# Designing a minibinder against a DUF5615 protein

An exposed β-strand edge flanked by helices poses two chemical problems. Its backbone needs well-aligned hydrogen-bond partners, while the nonpolar side chains around it need to be covered without cutting nearby polar groups off from water. This was the site presented to a 93-residue minibinder by a DUF5615 domain-containing protein from Acidimicrobiaceae.

Target sequence: MKLLLDENLSRRMLGILEPYFPESSHVSFVGLEGAKDTEIWSFAGESNFVIVTRDSDFSELAALHGPPPKVIVLQISNCRWRDMASPIIKKHSNHSGPSTT

Starting binder: QLITARLYGNFDPDEYDRKFRAAGFIVTLEEDNSPEAQRREAARFEALVAKQPEAERERLRRPRAERLREYGPPENPLFYLVPPRPLYGENSQ

This is the structural model for those sequences.
């Protein structure tokens, strides 16, 4: 799959991800810098990109109209790790569950 | 800095997890396939549709049924990502 990074994500992040997601790009490289979300949505759908974004408006588009395109919504937080709590990091299911009966 | 990644579409979680880990992310998967989670997602969709004009509502519901068959429900799975950073001392050659 190939990723299209929204303008709120750095082109440096593209450099980190592109070796593992070949043919990925950024909106600045495809002439969509400053474009409306619906224009980016249509382009990604036509060009078989997966949208990568920090924008909650794309999550609403995805819930209402998508996929395609597929969307990855990143919520980059300044919150400290304890706001996310250790139990979220550990799996909840199965590990305490099925017993030998 | 912590990143929560929500995925909309039918992603292979094993391949996706491997690729983010290979890029240097620390990845934790949280997945909730319960009937309760599915009802919450469906309720969110209906709340968004209710904001639309009545004439548009069927046009939104019909394609969703097809999308669910092909792509599954949105917002599942959920990944917690820690972006890559140097863990080694600087100037180590």
């Amino acid at each position: 799959m190939k990723l299209l990074l929204d303008e709120n994500l750095s082109r440096r992040m593209l450099g980190i991800l592109e070796p593992y997601f070949p043919e990925s790009s950024h909106v600045s490289f495809v002439g969509l810098e400053g474009a409306k979300d619906t224009e980016i949505w249509s382009f990604a759908g036509e060009s078989n990109f997966v949208i990568v974004t920090r924008d909650s408006d794309f999550s609403e588009l995805a819930a209402l109209h998508g996929p395609p395109p597929k969307v990855i919504v990143l919520q980059i937080s300044n919150c400290r790790w304890r706001d996310m709590a250790s139990p979220i990091i550990k799996k909840h299911s199965n590990h305490s569950g099925p017993s030998t009966t | 800095q912590l990143i929560t990644a929500r995925l909309y579409g039918n992603f292979d979680p094993d391949e996706y997890d491997r690729k983010f880990r290979a890029a240097g992310f620390i990845v934790t998967l949280e997945e909730d396939n319960s009937p309760e989670a599915q009802r919450r997602e469906a309720a969110r969709f209906e709340a968004l549709v209710a904001k639309q004009p009545e004439a548009e509502r069927e046009r939104l519901r019909r394609p969703r049924a097809e999308r669910l068959r092909e792509y599954g429900p949105p917002e599942n799975p959920l990944f917690y990502l820690v972006p890559p950073r140097p863990l080694y001392g600087e100037n180590s050659q």

All structures and changes in binding were predicted by computer, and none was measured at the bench. Each variant was made by mutating the baseline, meaning the best binder so far, which at first was the starting design.

Variant 1. Glutamine went in place of Leu2, which sat in the binder's first strand, paired through its backbone with target Ser77 and rested against target Met84. Predicted binding was about the same, and the baseline stood. Gln2 made no lasting contact, suggesting that this end of the strand contributed little at this stage.

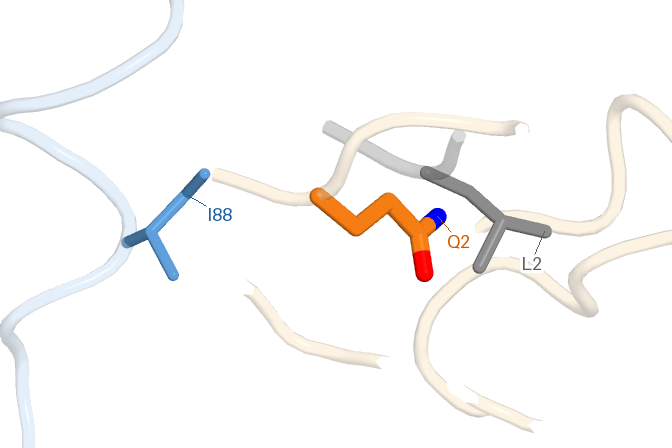
Glutamine (orange) in place of Leu2 (gray) near target Ile88 (blue), with the old binder laid onto the new pose. Only one of the repeated predictions is pictured each time, with dashes for its possible hydrogen bonds; only those that persist from model to model count as bonds in the text.

Variant 2. Lysine in place of Gln1 changed the terminal residue, which lay against target Ile76. The variant was expected to bind much as before and was not kept. Lys1 also met target Ile76, probably because both side chains have a short nonpolar stretch beneath a polar tip.

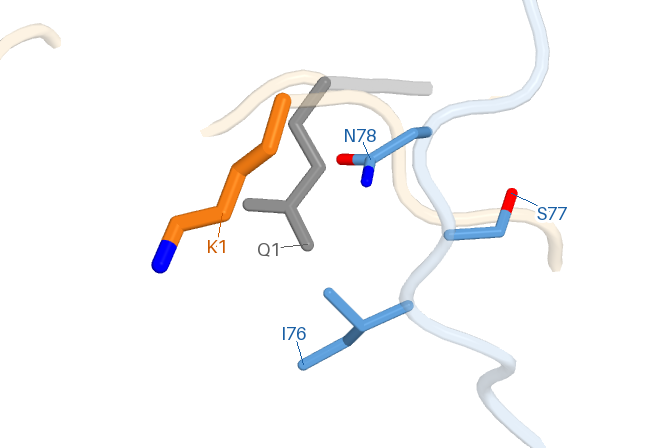
Lysine in place of Gln1, with target Ile76, Ser77 and Asn78.

Variant 3. In the second helix, isoleucine went in place of Phe45, a partner of target Leu64. Predicted binding hardly moved, so the baseline remained. The pose shifted, Ile45 met target Ala63, and binder Ile3 and Arg67 lost some contacts. This patch apparently could accommodate a smaller hydrophobic residue.

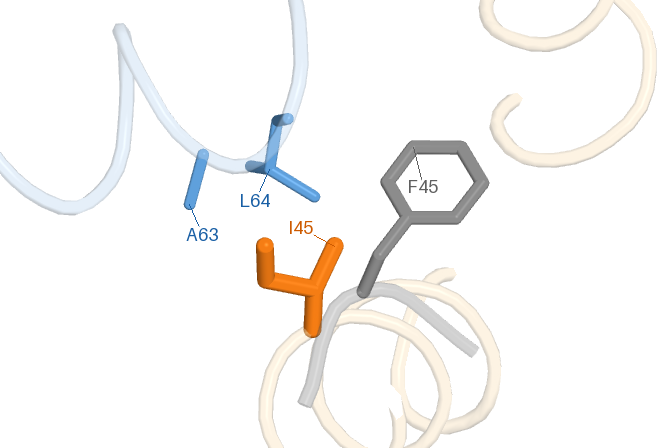
Isoleucine in place of Phe45, with target Ala63 and Leu64.

Variant 4. Arginine in place of Leu2 again altered the residue touching target Ser77 and Met84. No real change in binding was predicted, and leucine stayed. Arg2 kept the backbone bond, which needs no particular side chain, but left target Met84. Binder Arg85 approached the like-charged target Arg12 and binder Arg67 lost contacts, without evident net cost.

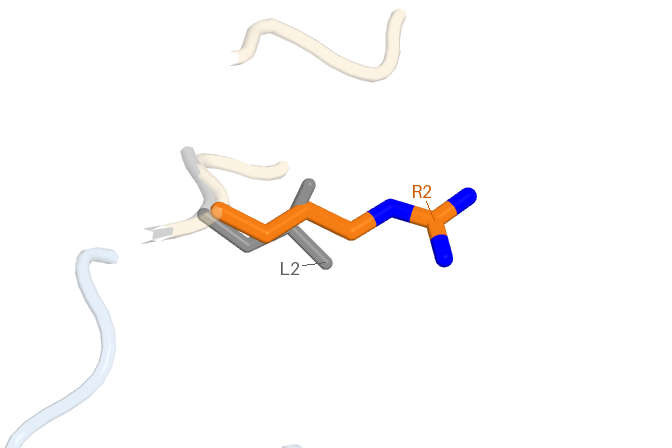
Arginine in place of Leu2, with the old binder laid onto the new pose.

Variant 5. Phenylalanine went in place of Ala23, where the first helix lay against target Tyr20. The mutation was predicted to diminish binding and was dropped. No reliable pose emerged, plausibly because an aromatic ring could not fit a space suited to a methyl group.

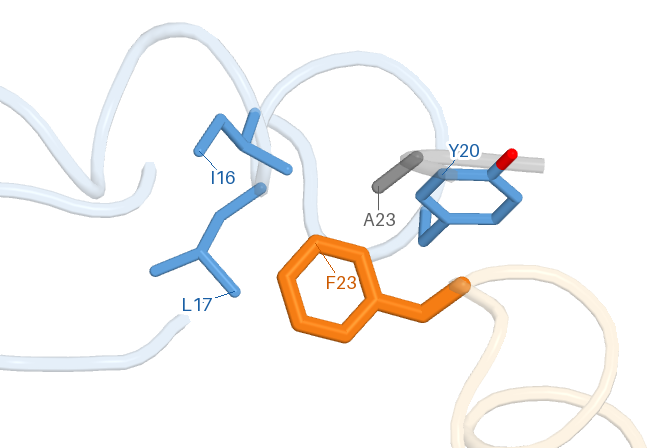
Phenylalanine in place of Ala23, with target Ile16, Leu17 and Tyr20.

Variant 6. Tyrosine went in place of Asn10, a loop residue whose backbone hydrogen-bonded to target Lys70. Expected binding was level with the baseline, which was retained. The bond survived, as a main-chain interaction can. Binder Thr4 gained a bond to the backbone of target Gln75, perhaps offsetting contacts lost by binder Arg67 and Tyr71.

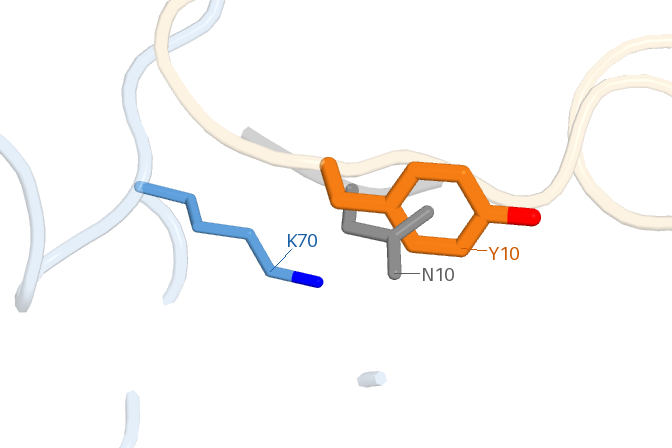
Tyrosine in place of Asn10, with target Lys70.

Variant 7. Lysine went in place of Arg67, which reached from the third helix to hydrogen-bond with the backbone of target Leu64, His65 and Gly66 and also touched target Pro67. Binding was predicted to be similar, and arginine stayed. Lys67 still bonded to target His65 and touched target Gly66, while binder Pro74 met target Ala63. Another long, positive hydrogen-bond donor seemed sufficient.

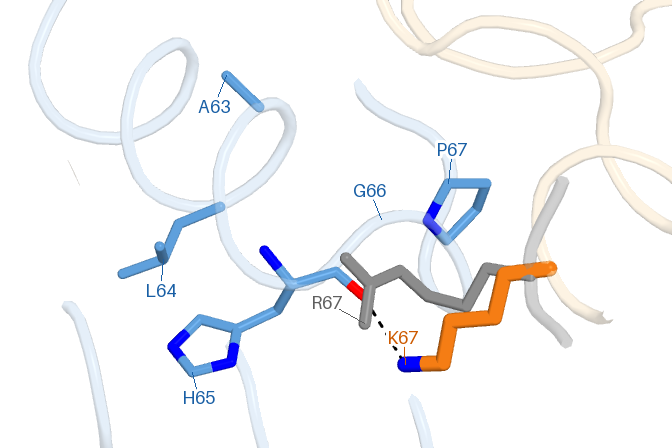
Lysine in place of Arg67, with target Ala63 through Pro67.

Variant 8. Glycine in place of Lys19 removed a first-helix side chain that lay across target Tyr20 and Phe21. This variant was expected to be a stronger binder and became the baseline. Gly19 only grazed those rings. The pose shifted, with binder Phe11 reaching target Val71 and binder Tyr71 leaving target Pro67. Glycine usually destabilizes helices, but shedding bulk may have let this one settle more comfortably.

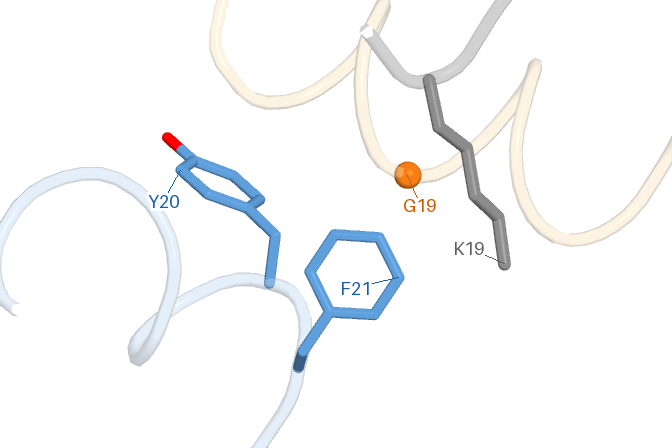
Glycine in place of Lys19, with target Tyr20 and Phe21.

Variant 9. Isoleucine in place of Thr4 came with arginine in place of Glu31 and glutamate in place of Pro86. Thr4 had paired with the backbone of target Gln75, while the other two, both in loops, had no regular target partner. The set was predicted to boost binding and was carried forward. Ile4 kept the pairing and Arg31 stayed out of contact. Glu86 touched target Ile16 and bonded through its backbone to target Arg12. Binder Leu87 now met target Met13 and Ile16, and binder Leu2 met target Met84. Removing proline may have freed the tail to reach the target helix, and isoleucine suits strands, but no mutation was tested alone.

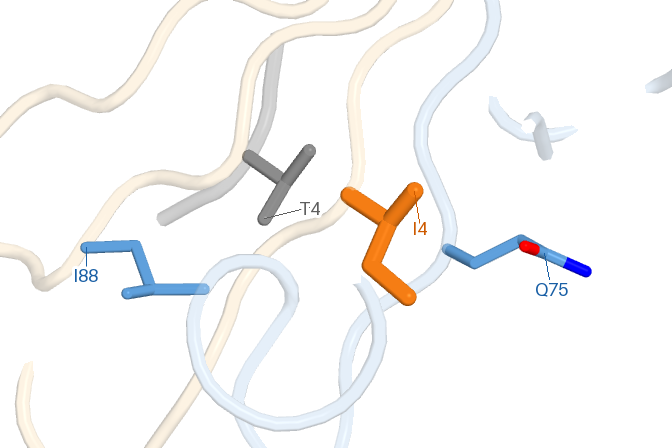
Isoleucine in place of Thr4, with target Gln75 and Ile88.

Variant 10. The mutations were valine in place of Gly9, lysine in place of Arg67 and tryptophan in place of Tyr80. Loop residue Gly9 had brushed target Pro67, Arg67 had engaged target His65 and Gly66, and Tyr80 in the third strand had no persistent contact. The result was expected to be a far weaker binder and was discarded. It could not be placed reliably on the target. Since Lys67 had been tolerated earlier, suspicion fell on the added bulk at position 9 or 80.

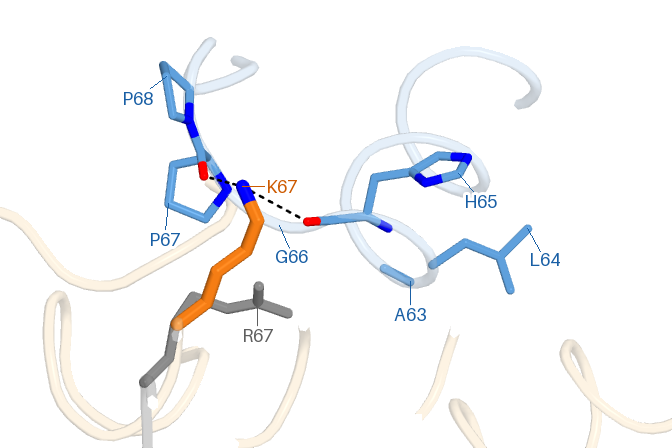
Lysine in place of Arg67, with target Ala63 through Pro68.

Variant 11. Glycine went in place of Asn10, by then only skimming target Lys70, and glutamate in place of Asp14, a first-helix residue without a stable contact. Together they were predicted to boost binding, and both entered the baseline. Neither gained a partner, and binder Ala22 lost its backbone bond to target Tyr20, so the contacts did not explain the gain. Glycine's ease in turns or glutamate's preference for helices may have helped.

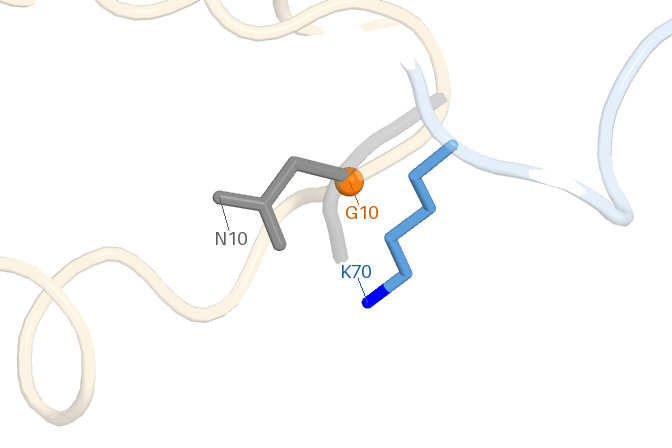
Glycine in place of Asn10, with target Lys70.

Variant 12. This variant had alanine in place of Arg44, glycine in place of Arg67 and glutamine in place of Pro84. Arg44 in the second helix had hydrogen-bonded to target Ser59, Arg67 had bonded to the backbone of target His65, and Pro84 in the tail had touched target Ile16. The combination was predicted to diminish binding sharply and was rejected. Its pose was uncertain. Both arginines' donor groups and a nonpolar ring had gone at once, and any of those losses could have mattered.

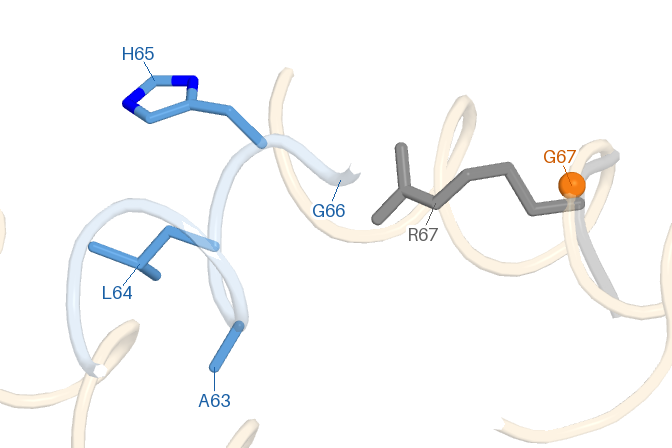
Glycine in place of Arg67, laid onto the earlier design's pose, with target Ala63 through Gly66.

Variant 13. Lysine in place of Leu7 accompanied methionine in place of Phe45 and lysine in place of Leu48. Leu7 in the first strand had contacted target Ile72, while the other two covered target Leu64 from the second helix, Leu48 also touching target Glu60. A much weaker binder was expected, and the baseline held. No dependable pose was found. Putting charges into nonpolar contacts was a likely cause, though methionine's part could not be separated.

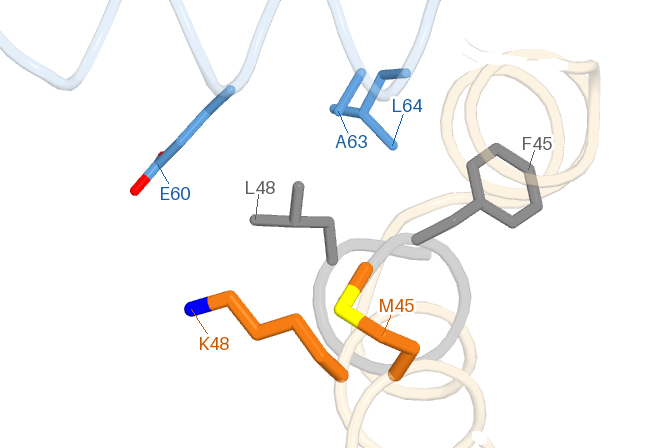
Lysine in place of Leu48 and methionine in place of Phe45, laid onto the earlier design's pose, with target Glu60, Ala63 and Leu64.

Variant 14. Asparagine went in place of Ile4, aspartate in place of Glu86 and glutamine in place of Glu90. Ile4 had paired with target Gln75 and touched target Met84, and both tail glutamates had contacted target Arg12. These mutations were predicted to diminish binding and were set aside. Asn4 kept only the backbone pairing, the mutated tail residues disengaged, and binder Tyr80 and Pro84 lost contacts. Gains by binder Ile3 and Phe11 apparently did not compensate.

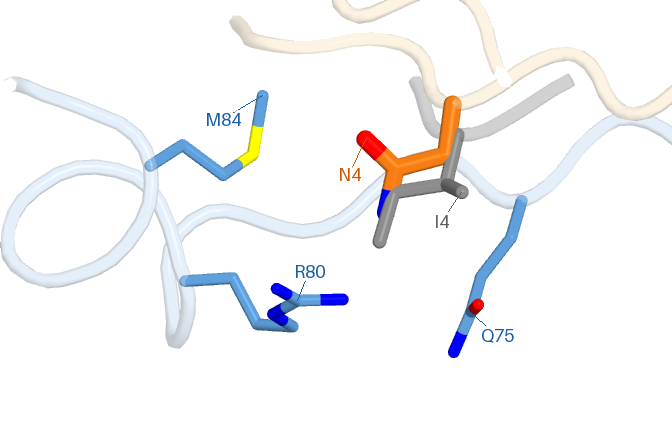
Asparagine in place of Ile4, with target Gln75, Arg80 and Met84.

Variant 15. Leucine went in place of Gln1, which now made only glancing contact with target Ile76, Ser77 and Asn78. The variant was expected to be a far weaker binder, so glutamine remained. Leu1 settled against target Ile76, but binder Ile4, Glu15 and Phe20 parted from target Met84, Met1 and Leu17, respectively. A hydrophobic terminus may have disturbed the wider fit, although the contacts did not fully explain so large a drop.

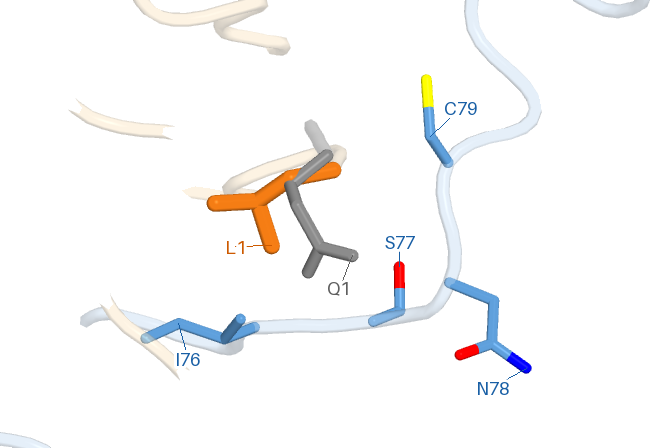
Leucine in place of Gln1, with target Ile76 through Cys79.

Variant 16. Histidine went in place of Phe11, a loop residue that by this point had no consistent target contact. The mutation was predicted to boost binding and was adopted. His11 also lacked a partner, while binder Ile4 and Leu7 lost touch with target Met84 and Ile72, respectively. The contacts offered no explanation, though a more polar ring may have suited an exposed loop.

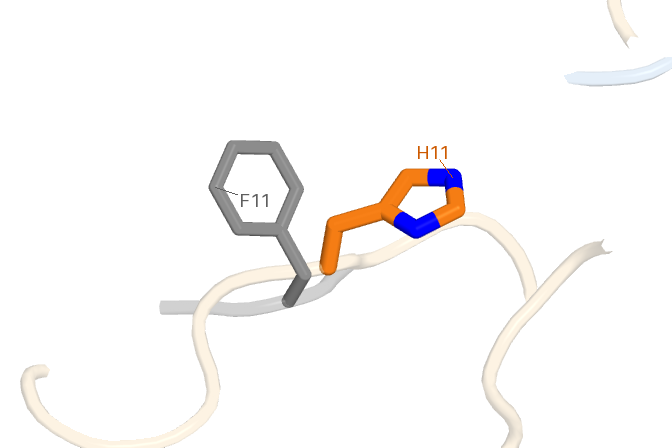
Histidine in place of the binder's Phe11.

Variant 17. The first helix received phenylalanine in place of Tyr16 and tyrosine in place of Ala22. Tyr16 had nestled among target Met1, Val50 and Ile72, and Ala22 had faced target Tyr20. The pair was predicted to diminish binding greatly and was not kept. No trustworthy pose resulted. Crowding at target Tyr20 would echo variant 5, but the missing hydroxyl at binder position 16 could also have contributed.

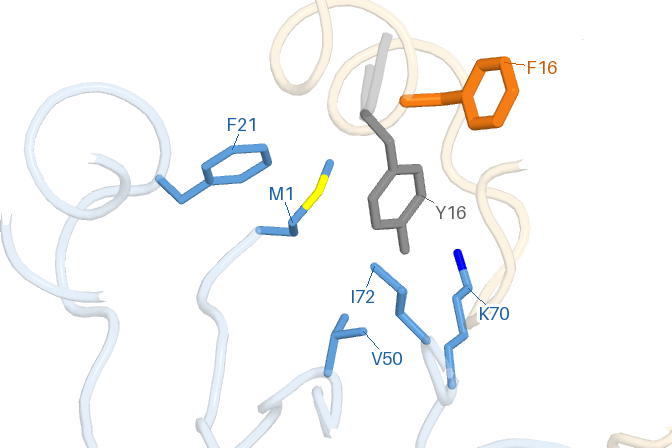
Phenylalanine in place of Tyr16, laid onto the earlier design's pose, with target Met1, Phe21, Val50, Lys70 and Ile72.

Variant 18. Aspartate went in place of Glu15, which touched target Met1 from the first helix, and phenylalanine in place of Arg67, the partner of target His65 and Gly66. This was expected to be a weaker binder, leaving the baseline unchanged. Asp15 kept its contact, whereas Phe67 lay on target Pro67 without the hydrogen bond. Losing that donor was the likelier cause, though aspartate also favors helices less than glutamate does.

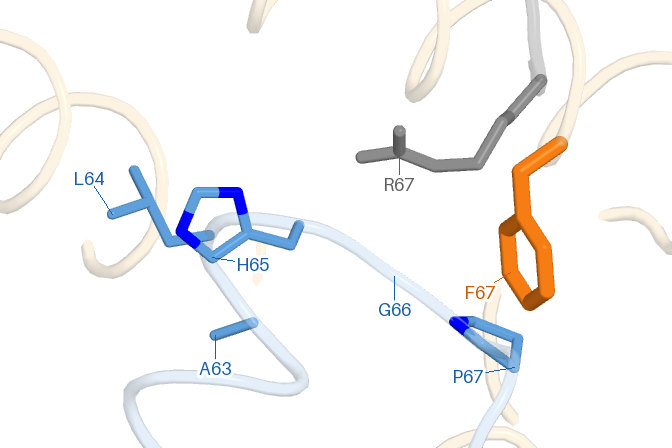
Phenylalanine in place of Arg67, with target Ala63 through Pro67.

The best design overall was variant 16, which was expected to be a far stronger binder than the start and had a confidently predicted interface. It carried the new residues Ile4, Gly10, His11, Glu14, Gly19, Arg31 and Glu86.

Final binder: QLIIARLYGGHDPEEYDRGFRAAGFIVTLERDNSPEAQRREAARFEALVAKQPEAERERLRRPRAERLREYGPPENPLFYLVPPRELYGENSQ

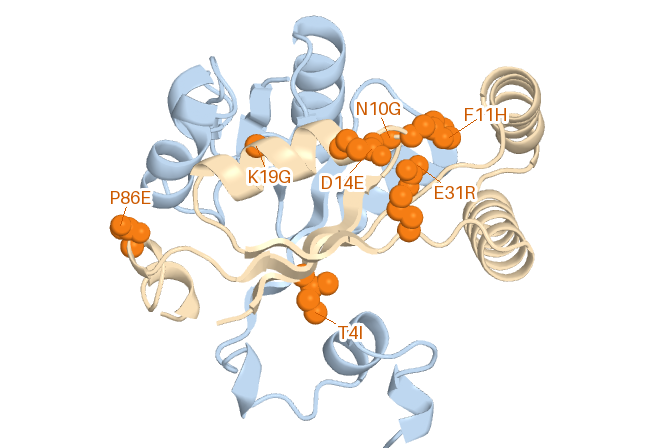
The final complex, with the target in pale blue, the binder in pale orange and side chains that differ from the start as orange spheres.

The predictions favored a binder that extended the target's sheet, with Leu2, Ile4, Arg6 and Tyr8 pairing through their backbones with target Ser77, Gln75, Val73 and Val71. On one flank, the binder's aromatic Tyr16 and Phe20 covered the nonpolar surface around target Met1, Leu17, Phe21, Val50 and Ile72, while small residues at binder positions 19, 23 and probably 22 suited target Tyr20. On the other, hydrophobic binder residues at 45, 48 and 60 surrounded target Leu64, binder Arg44 bonded to target Ser59, and a long, positive donor at binder position 67 met the backbone of target His65. The binder's tail added Pro84, Glu86, Leu87 and Glu90 along target Ser10, Arg12, Met13 and Ile16.

The predictions disfavored large rings facing target Tyr20 and leucine at the binder's first position. Less certainly, because the mutations came in groups, they also argued against putting charges into hydrophobic contacts, stripping the donors from binder positions 44 and 67, enlarging binder Gly9 or Tyr80, and loosening the tail.